Reading mutations in a nanobody against a tick protein

The target is the putative 8.9 kDa protein from Ixodes scapularis, possibly one domain of it: MGTTGAAFLASTLCIALLCNASSAKTTSLPTQVVDGACVHSGIRITDGETRHSTQPCEAWTCMAADNKLVIEVCPQKLGGKGCKLAAGAVEPFPGCCPTMMCAGV

The starting nanobody, numbered sequentially along its chain, is: QVQLQESGGGLVQAGGSLRLSCAASGRTSSIRIMGWFRQAPGKEREFVAAIYLRDGSTKYVDSVKGRFTISRDNSKNTVYLEMNSLKPEDTAVYYCGAGVLLFAAGDDPEDYNYWGQGTQVTVSS

Predicted structure:
Amino acid sequence: MGTTGAAFLASTLCIALLCNASSAKTTSLPTQVVDGACVHSGIRITDGETRHSTQPCEAWTCMAADNKLVIEVCPQKLGGKGCKLAAGAVEPFPGCCPTMMCAGV
Amino acid sequence: QVQLQESGGGLVQAGGSLRLSCAASGRTSSIRIMGWFRQAPGKEREFVAAIYLRDGSTKYVDSVKGRFTISRDNSKNTVYLEMNSLKPEDTAVYYCGAGVLLFAAGDDPEDYNYWGQGTQVTVSS
């Protein structure tokens, strides 16, 4: 149940999503496969290929045999000592990902 | 689709060496990382080594540093695990994994999208 125990978590639990250490994040979505290609947001992606998007800043990999699209998003990085996040460039993933700007680099 | 085929396992005396191979075939153009994991009976699958295919950088679990070397053959989509100074503790089924994530941490099995069937390594004392 999506809100089970979440009554305590109704204070909107981004606990696991936003406060964790930076790591690659993926989502696998069921997708329709037509003639060996995944169709995502009106875009055809050939089986086994990766398409890089700017908006949203993501990579999409078609796993047609599994009727699945693997979506990779930018790592969520937490600032460390002397570091802060800067917005990424306007370009396809991964260039659009936020970058870490650290003192003494 | 991607298929992974491991080879090179077997029985070896402690202190000996083995070389494992993992050949990737099929639609391999999106593979970004390949790695080795191992699983002893009654234990969870544990990370051993990974290689990032773009730049050749490597990562190892501490218990194998200095003894194991992961490498690759770019033209054949094959990775190798050279295992030296083997110990009975290294006895396990070794699995090859391949992942499509550019930013994979590499040491988490969930970062890998394809798996081989495994090859048994047995190190006798």

All structures and binding effects described here are computed predictions, not measurements.

In the binder's CDR3, F103 rests against target A24, P75, F93 and P94 and makes a backbone hydrogen bond to E72, while N113 lies against target M63. What does F103R+N113M do to the starting design? It is predicted to impair binding severely, and no reliable complex emerges. Arginine probably suits this largely nonpolar patch poorly, although N113M may share the blame. The starting design remains the running best.

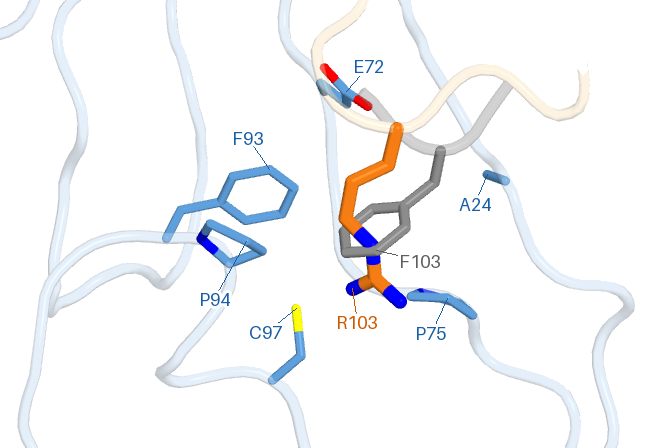
F103R is shown near target A24, E72, P75, F93 and P94, with the old side chain gray, the new one orange and target residues blue. Only one of the repeated predictions is pictured each time, with dashes for its possible hydrogen bonds; some don't hold up in repeat predictions, and the text doesn't count them.

Binder S29, in CDR1, hydrogen-bonds to target E49, and L101, in CDR3, touches target T26 and E72. How does S29F+L101Y compare? Predicted binding is greatly impaired, with the nanobody's position left uncertain. Phenylalanine cannot replace serine's side-chain hydrogen bond, and tyrosine may be too bulky at 101.

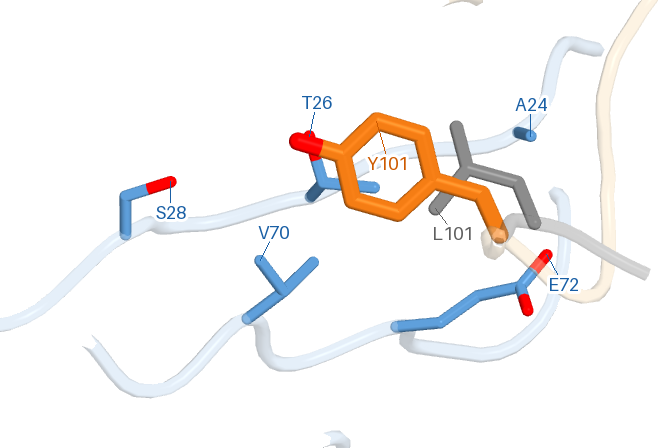
L101Y is overlaid on the earlier design's pose, near target A24, T26, V70 and E72.

Binder F103 meets the target's ring-rich patch at P75, F93 and P94, and Y114, in CDR3, leans on target M63. What follows from F103L+Y114R? The variant is predicted to impair binding sharply and has no dependable placement. Both mutations remove an aromatic ring, so lost nonpolar surface is a plausible cause at either site.

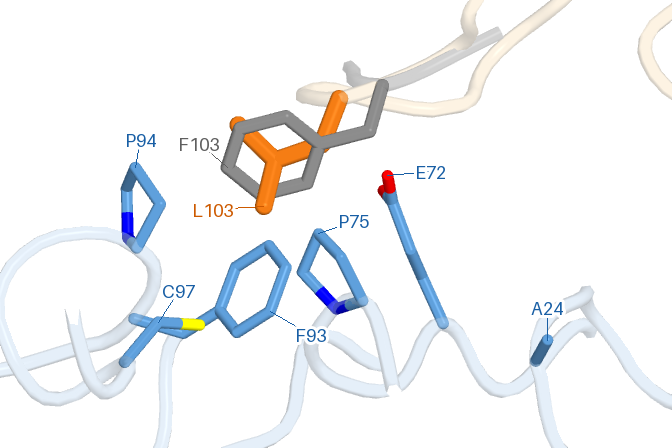
F103L appears with target A24, E72, P75, F93 and P94.

Binder L102, in CDR3, contacts target F93 and P94 and hydrogen-bonds through its backbone to E72, while Y114 contacts target M63. What is the effect of L102F+Y114F? Predicted binding is essentially unchanged, so the starting design stays. F102 keeps leucine's contacts and adds target H52, and binder F103 reaches target C97. However, F114 only grazes M63, and binder V100 loses target V70. Gains and losses may cancel.

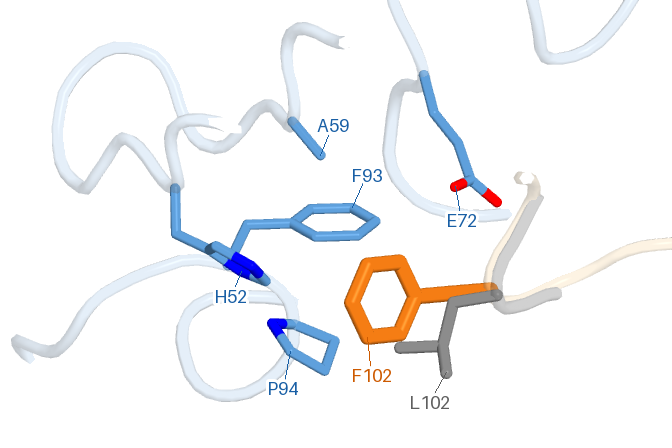
L102F is drawn beside target H52, E72, F93 and P94.

Binder L102 sits against target F93 and P94, whereas A105, also in CDR3, has no consistent partner. What about L102F+A105T? This pair is predicted to improve binding and becomes the running best. F102 retains the same partners and the backbone bond to E72, while T105 brushes target K25. Elsewhere, binder Q1 and R32 gain hydrogen bonds to target D47 and H52, respectively, and F103 reaches target C97. A ring at 102 may fit F93 and P94 more snugly, but neither mutation is tested alone.

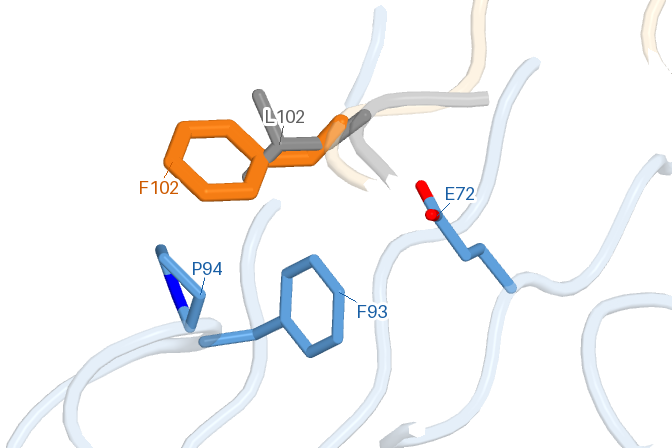
L102F is shown with target E72, F93 and P94.

In the running best, L101 touches target T26 and E72, and F102 rests on target F93 and P94. How does L101D+F102L fare? A large impairment of binding is predicted, with no trustworthy complex. Leucine at 102 is accommodated in the starting design, so suspicion falls mainly on aspartate, whose negative charge could repel target E72.

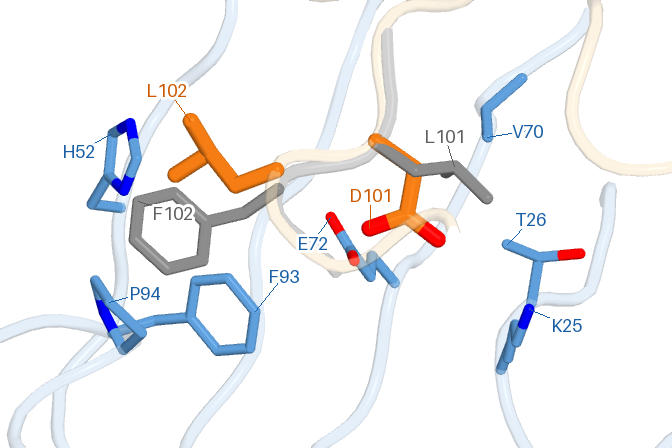
L101D+F102L is overlaid on the earlier pose, near target T26, E72, F93 and P94.

Binder L101 borders target T26 and E72, and F103 now contacts target P75, F93, P94 and C97. What happens with L101P+F103L? The pair is predicted to impair binding heavily, leaving the pose unresolved. Proline may distort the backbone just before the residues that bond to E72, and leucine offers the nonpolar patch less surface than phenylalanine.

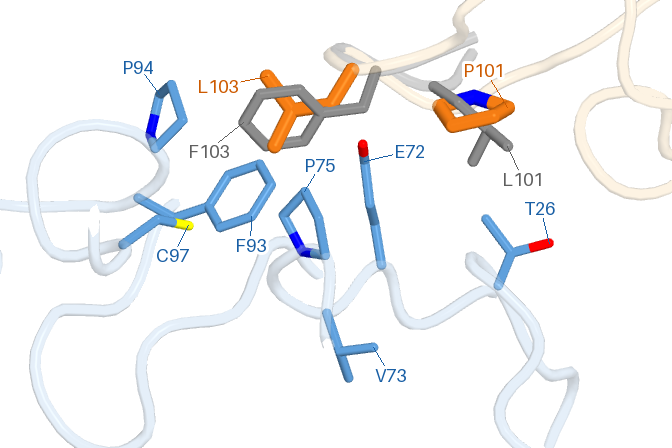
L101P+F103L appears among target T26, E72, P75, F93, P94 and C97.

In CDR3, binder V100 touches target T61, and D111 forms a salt bridge with target K25. What does V100N+D111A do? It is predicted to impair binding drastically, and the nanobody finds no convincing position. Asparagine puts a polar amide in place of a compact nonpolar group, while alanine cannot form the salt bridge. Either could be responsible.

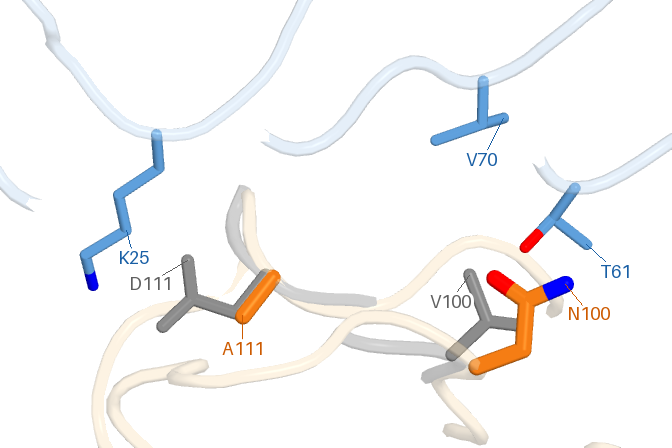
V100N+D111A is overlaid on the earlier pose, beside target K25, T61 and V70.

Binder V100 lies against target T61, and F102 against target F93 and P94. How does V100H+F102L compare? Predicted binding is strongly impaired. Yet H100 still touches T61, L102 keeps its partners and its backbone bond to E72, and binder R27 even gains contact with target G48. The contacts do not explain the loss, though the larger, more polar histidine may fit less well than valine.

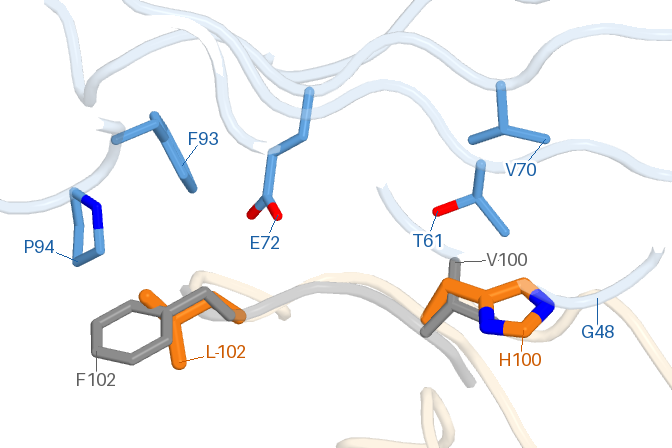
V100H+F102L is drawn with target T61, V70, E72, F93 and P94.

Binder R27, in CDR1, holds target D47 through a salt bridge and a hydrogen bond to its backbone, while the backbone of F102 bonds to target E72. What comes of R27T+F102P? The prediction is a severe impairment of binding, without a credible complex. Threonine lacks arginine's reach and charge. Proline has no backbone NH to donate and restricts the loop's shape, so both mutations could disrupt polar contacts.

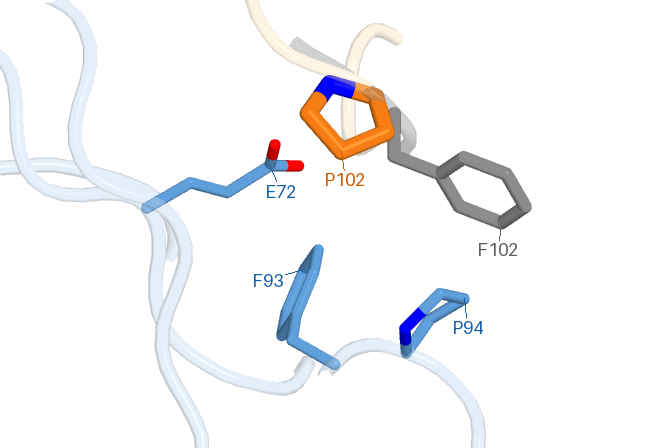
F102P is overlaid on the earlier pose, near target E72, F93 and P94.

Binder V100 meets target T61, and F103 nestles among target P75, F93, P94 and C97. What is the effect of V100M+F103H? This variant is predicted to impair binding greatly and cannot be placed with confidence. Histidine keeps a ring, but one perhaps too polar for the patch, and methionine may be too long for valine's space.

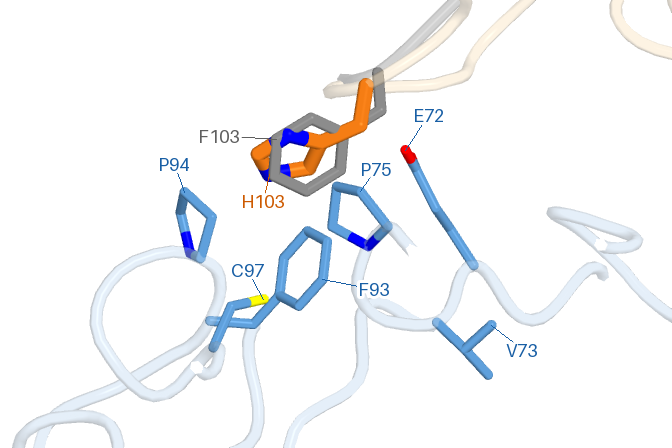
F103H is shown beside target E72, P75, F93, P94 and C97.

Binder S30, in CDR1, hydrogen-bonds to target T50 and to the backbones of G48 and T50, while N113 touches target M63. How does S30T+N113R fare? Predicted binding is badly impaired, and no clear pose results. Threonine keeps the hydroxyl, but its extra methyl may crowd a close fit against the target strand. Alternatively, arginine may be too long beside M63.

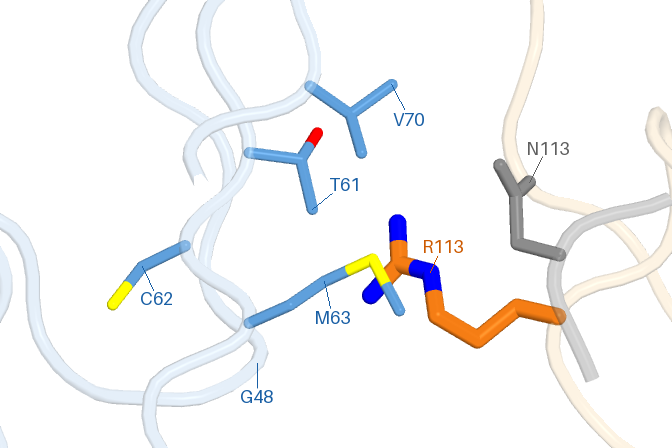
N113R appears near target T61, C62, M63 and V70.

Neither D108 nor P109, both in the binder's CDR3, touches the target consistently. What does D108Y+P109A do? It is predicted to improve binding and takes over as the running best. The pose shifts, with Y108 resting against target S23 and A109 still making no regular contact. Binder L101 gains target A24, and D111 trades its salt bridge with target K25 for a hydrogen bond to S23. The binder's R27 salt bridge to D47 and R32 bond to H52 also drop out. Tyrosine may supply useful surface, and removing proline may let the loop resettle, but their contributions cannot be separated.

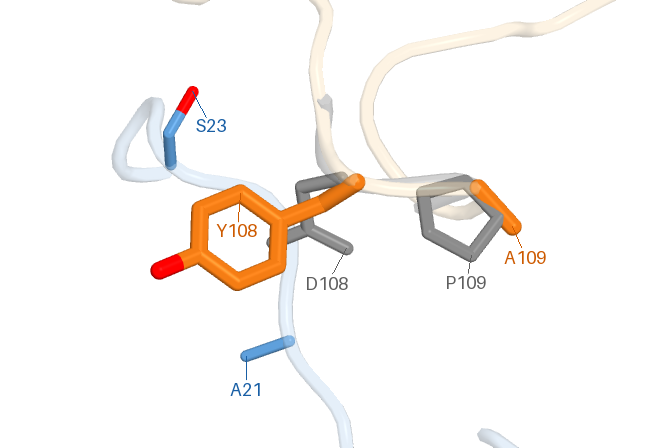
D108Y+P109A is shown near target A21 and S23, with the old binder overlaid on the new pose.

Binder Y52, in CDR2, has no lasting target contact, while L101 now touches target A24, T26 and E72. What follows from Y52R+L101A? The variant is predicted to improve binding, making it the running best. R52 has no regular partner either, and A101 only skims leucine's former neighbours, so the contacts do not account for the gain. Less bulk at 101 might ease the loop's fit, or arginine might act indirectly.

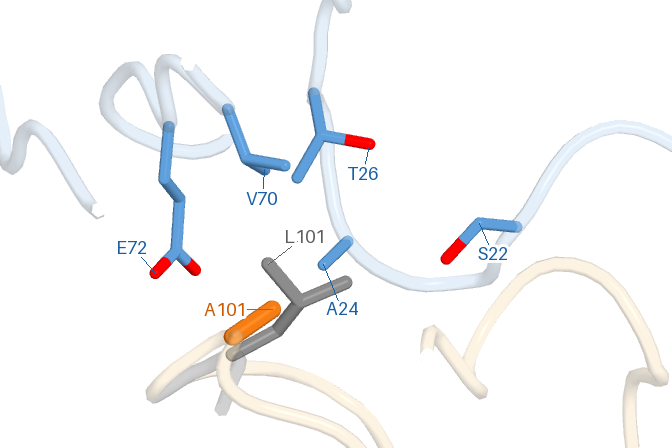
L101A is drawn with target A24, T26, V70 and E72.

Binder F102 contacts target F93 and P94, and T105 now lies against target S23, hydrogen-bonding to it through both side chain and backbone. How does F102I+T105L compare? It is predicted to impair binding, so the running best stands. I102 keeps the same partners and binder R32 gains a bond to target T50, but L105 loses the hydrogen bonds and only grazes S23. The missing hydroxyl is a likely cause, although losing the ring at 102 may contribute.

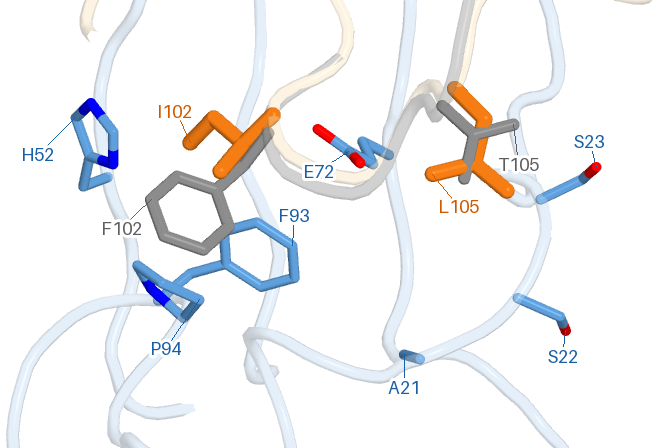
F102I+T105L appears beside target S22, S23, E72, F93 and P94.

In CDR3, binder G106 lightly touches target S23, and D111 hydrogen-bonds to target S22 and S23. What happens with G106L+D111Q? Predicted binding is impaired. L106 makes no consistent contact, Q111 bonds to the backbone of target A24 in place of the serines, and binder R27 loses its bond to the backbone of target D47. Glutamine may be too long to serve the serines, and the loop may need glycine's flexibility.

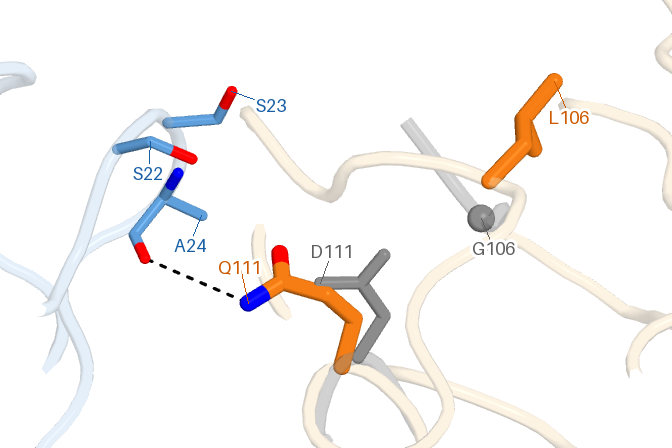
G106L+D111Q is shown with target S22, S23 and A24.

Binder S30 hydrogen-bonds to target G48 and T50, and D111 to target S22 and S23. What is the effect of S30K+D111L? The pair is predicted to impair binding severely, with no reliable arrangement of the chains. Lysine is probably too long for serine's place, and leucine's side chain cannot hydrogen-bond, so both polar anchors may suffer.

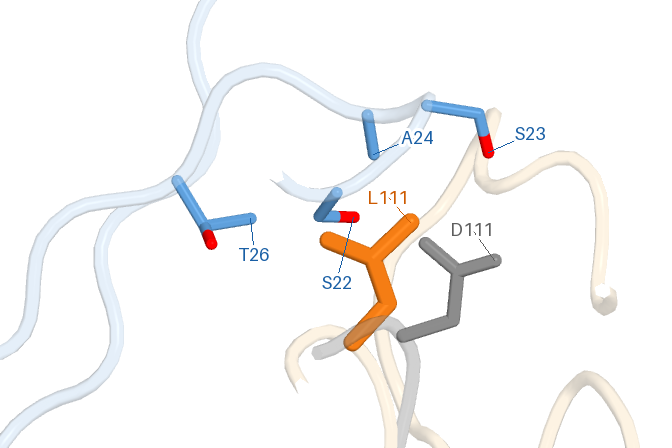
D111L is overlaid on the earlier pose, near target S22, S23, A24 and T26.

The best design overall carries Y52R+L101A+L102F+A105T+D108Y+P109A. It is predicted to improve binding greatly over the start, though its modelled interface is only moderately certain.

Its sequence is: QVQLQESGGGLVQAGGSLRLSCAASGRTSSIRIMGWFRQAPGKEREFVAAIRLRDGSTKYVDSVKGRFTISRDNSKNTVYLEMNSLKPEDTAVYYCGAGVAFFATGDYAEDYNYWGQGTQVTVSS

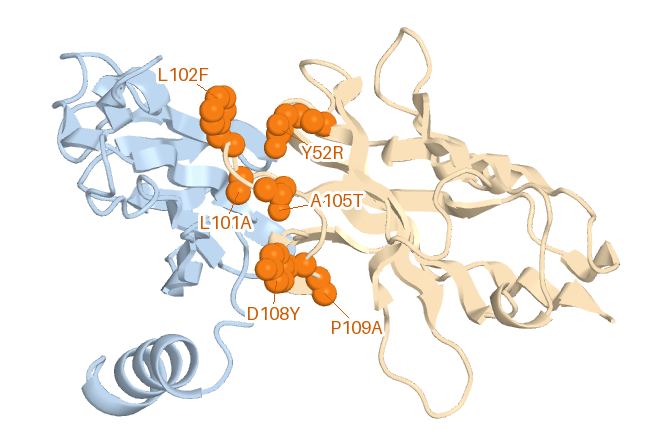
The whole final complex is shown with the target pale blue, the binder pale orange and side chains that differ from the start as orange spheres.

What does this target want from a binder? Because every variant pairs mutations, preferences at single positions remain inferences. At the centre, the predictions favor phenylalanines at binder positions 102 and 103, both against target F93 and P94 with their backbones bonded to E72, and F103 also reaching P75 and C97. They favor compact valine at 100 against target T61 and a small nonpolar residue at 101, with N113 and Y114 retained beside target M63.

Around this core, the predictions favor polar partners. In the best design, binder R27 forms a salt bridge with target D47, S29 bonds to E49, S30 to G48 and T50, and R32 to H52. The target's S22 and S23 loop is met by a hydroxyl at binder 105, an aromatic ring at 108 and a short carboxylate at 111.

The predictions argue against replacing binder F103, even with leucine or histidine, and against proline at 101 or 102, aspartate or tyrosine at 101, and larger or more polar residues at 100. Variants that enlarge S29 or S30, or remove R27 or D111, are also disfavored.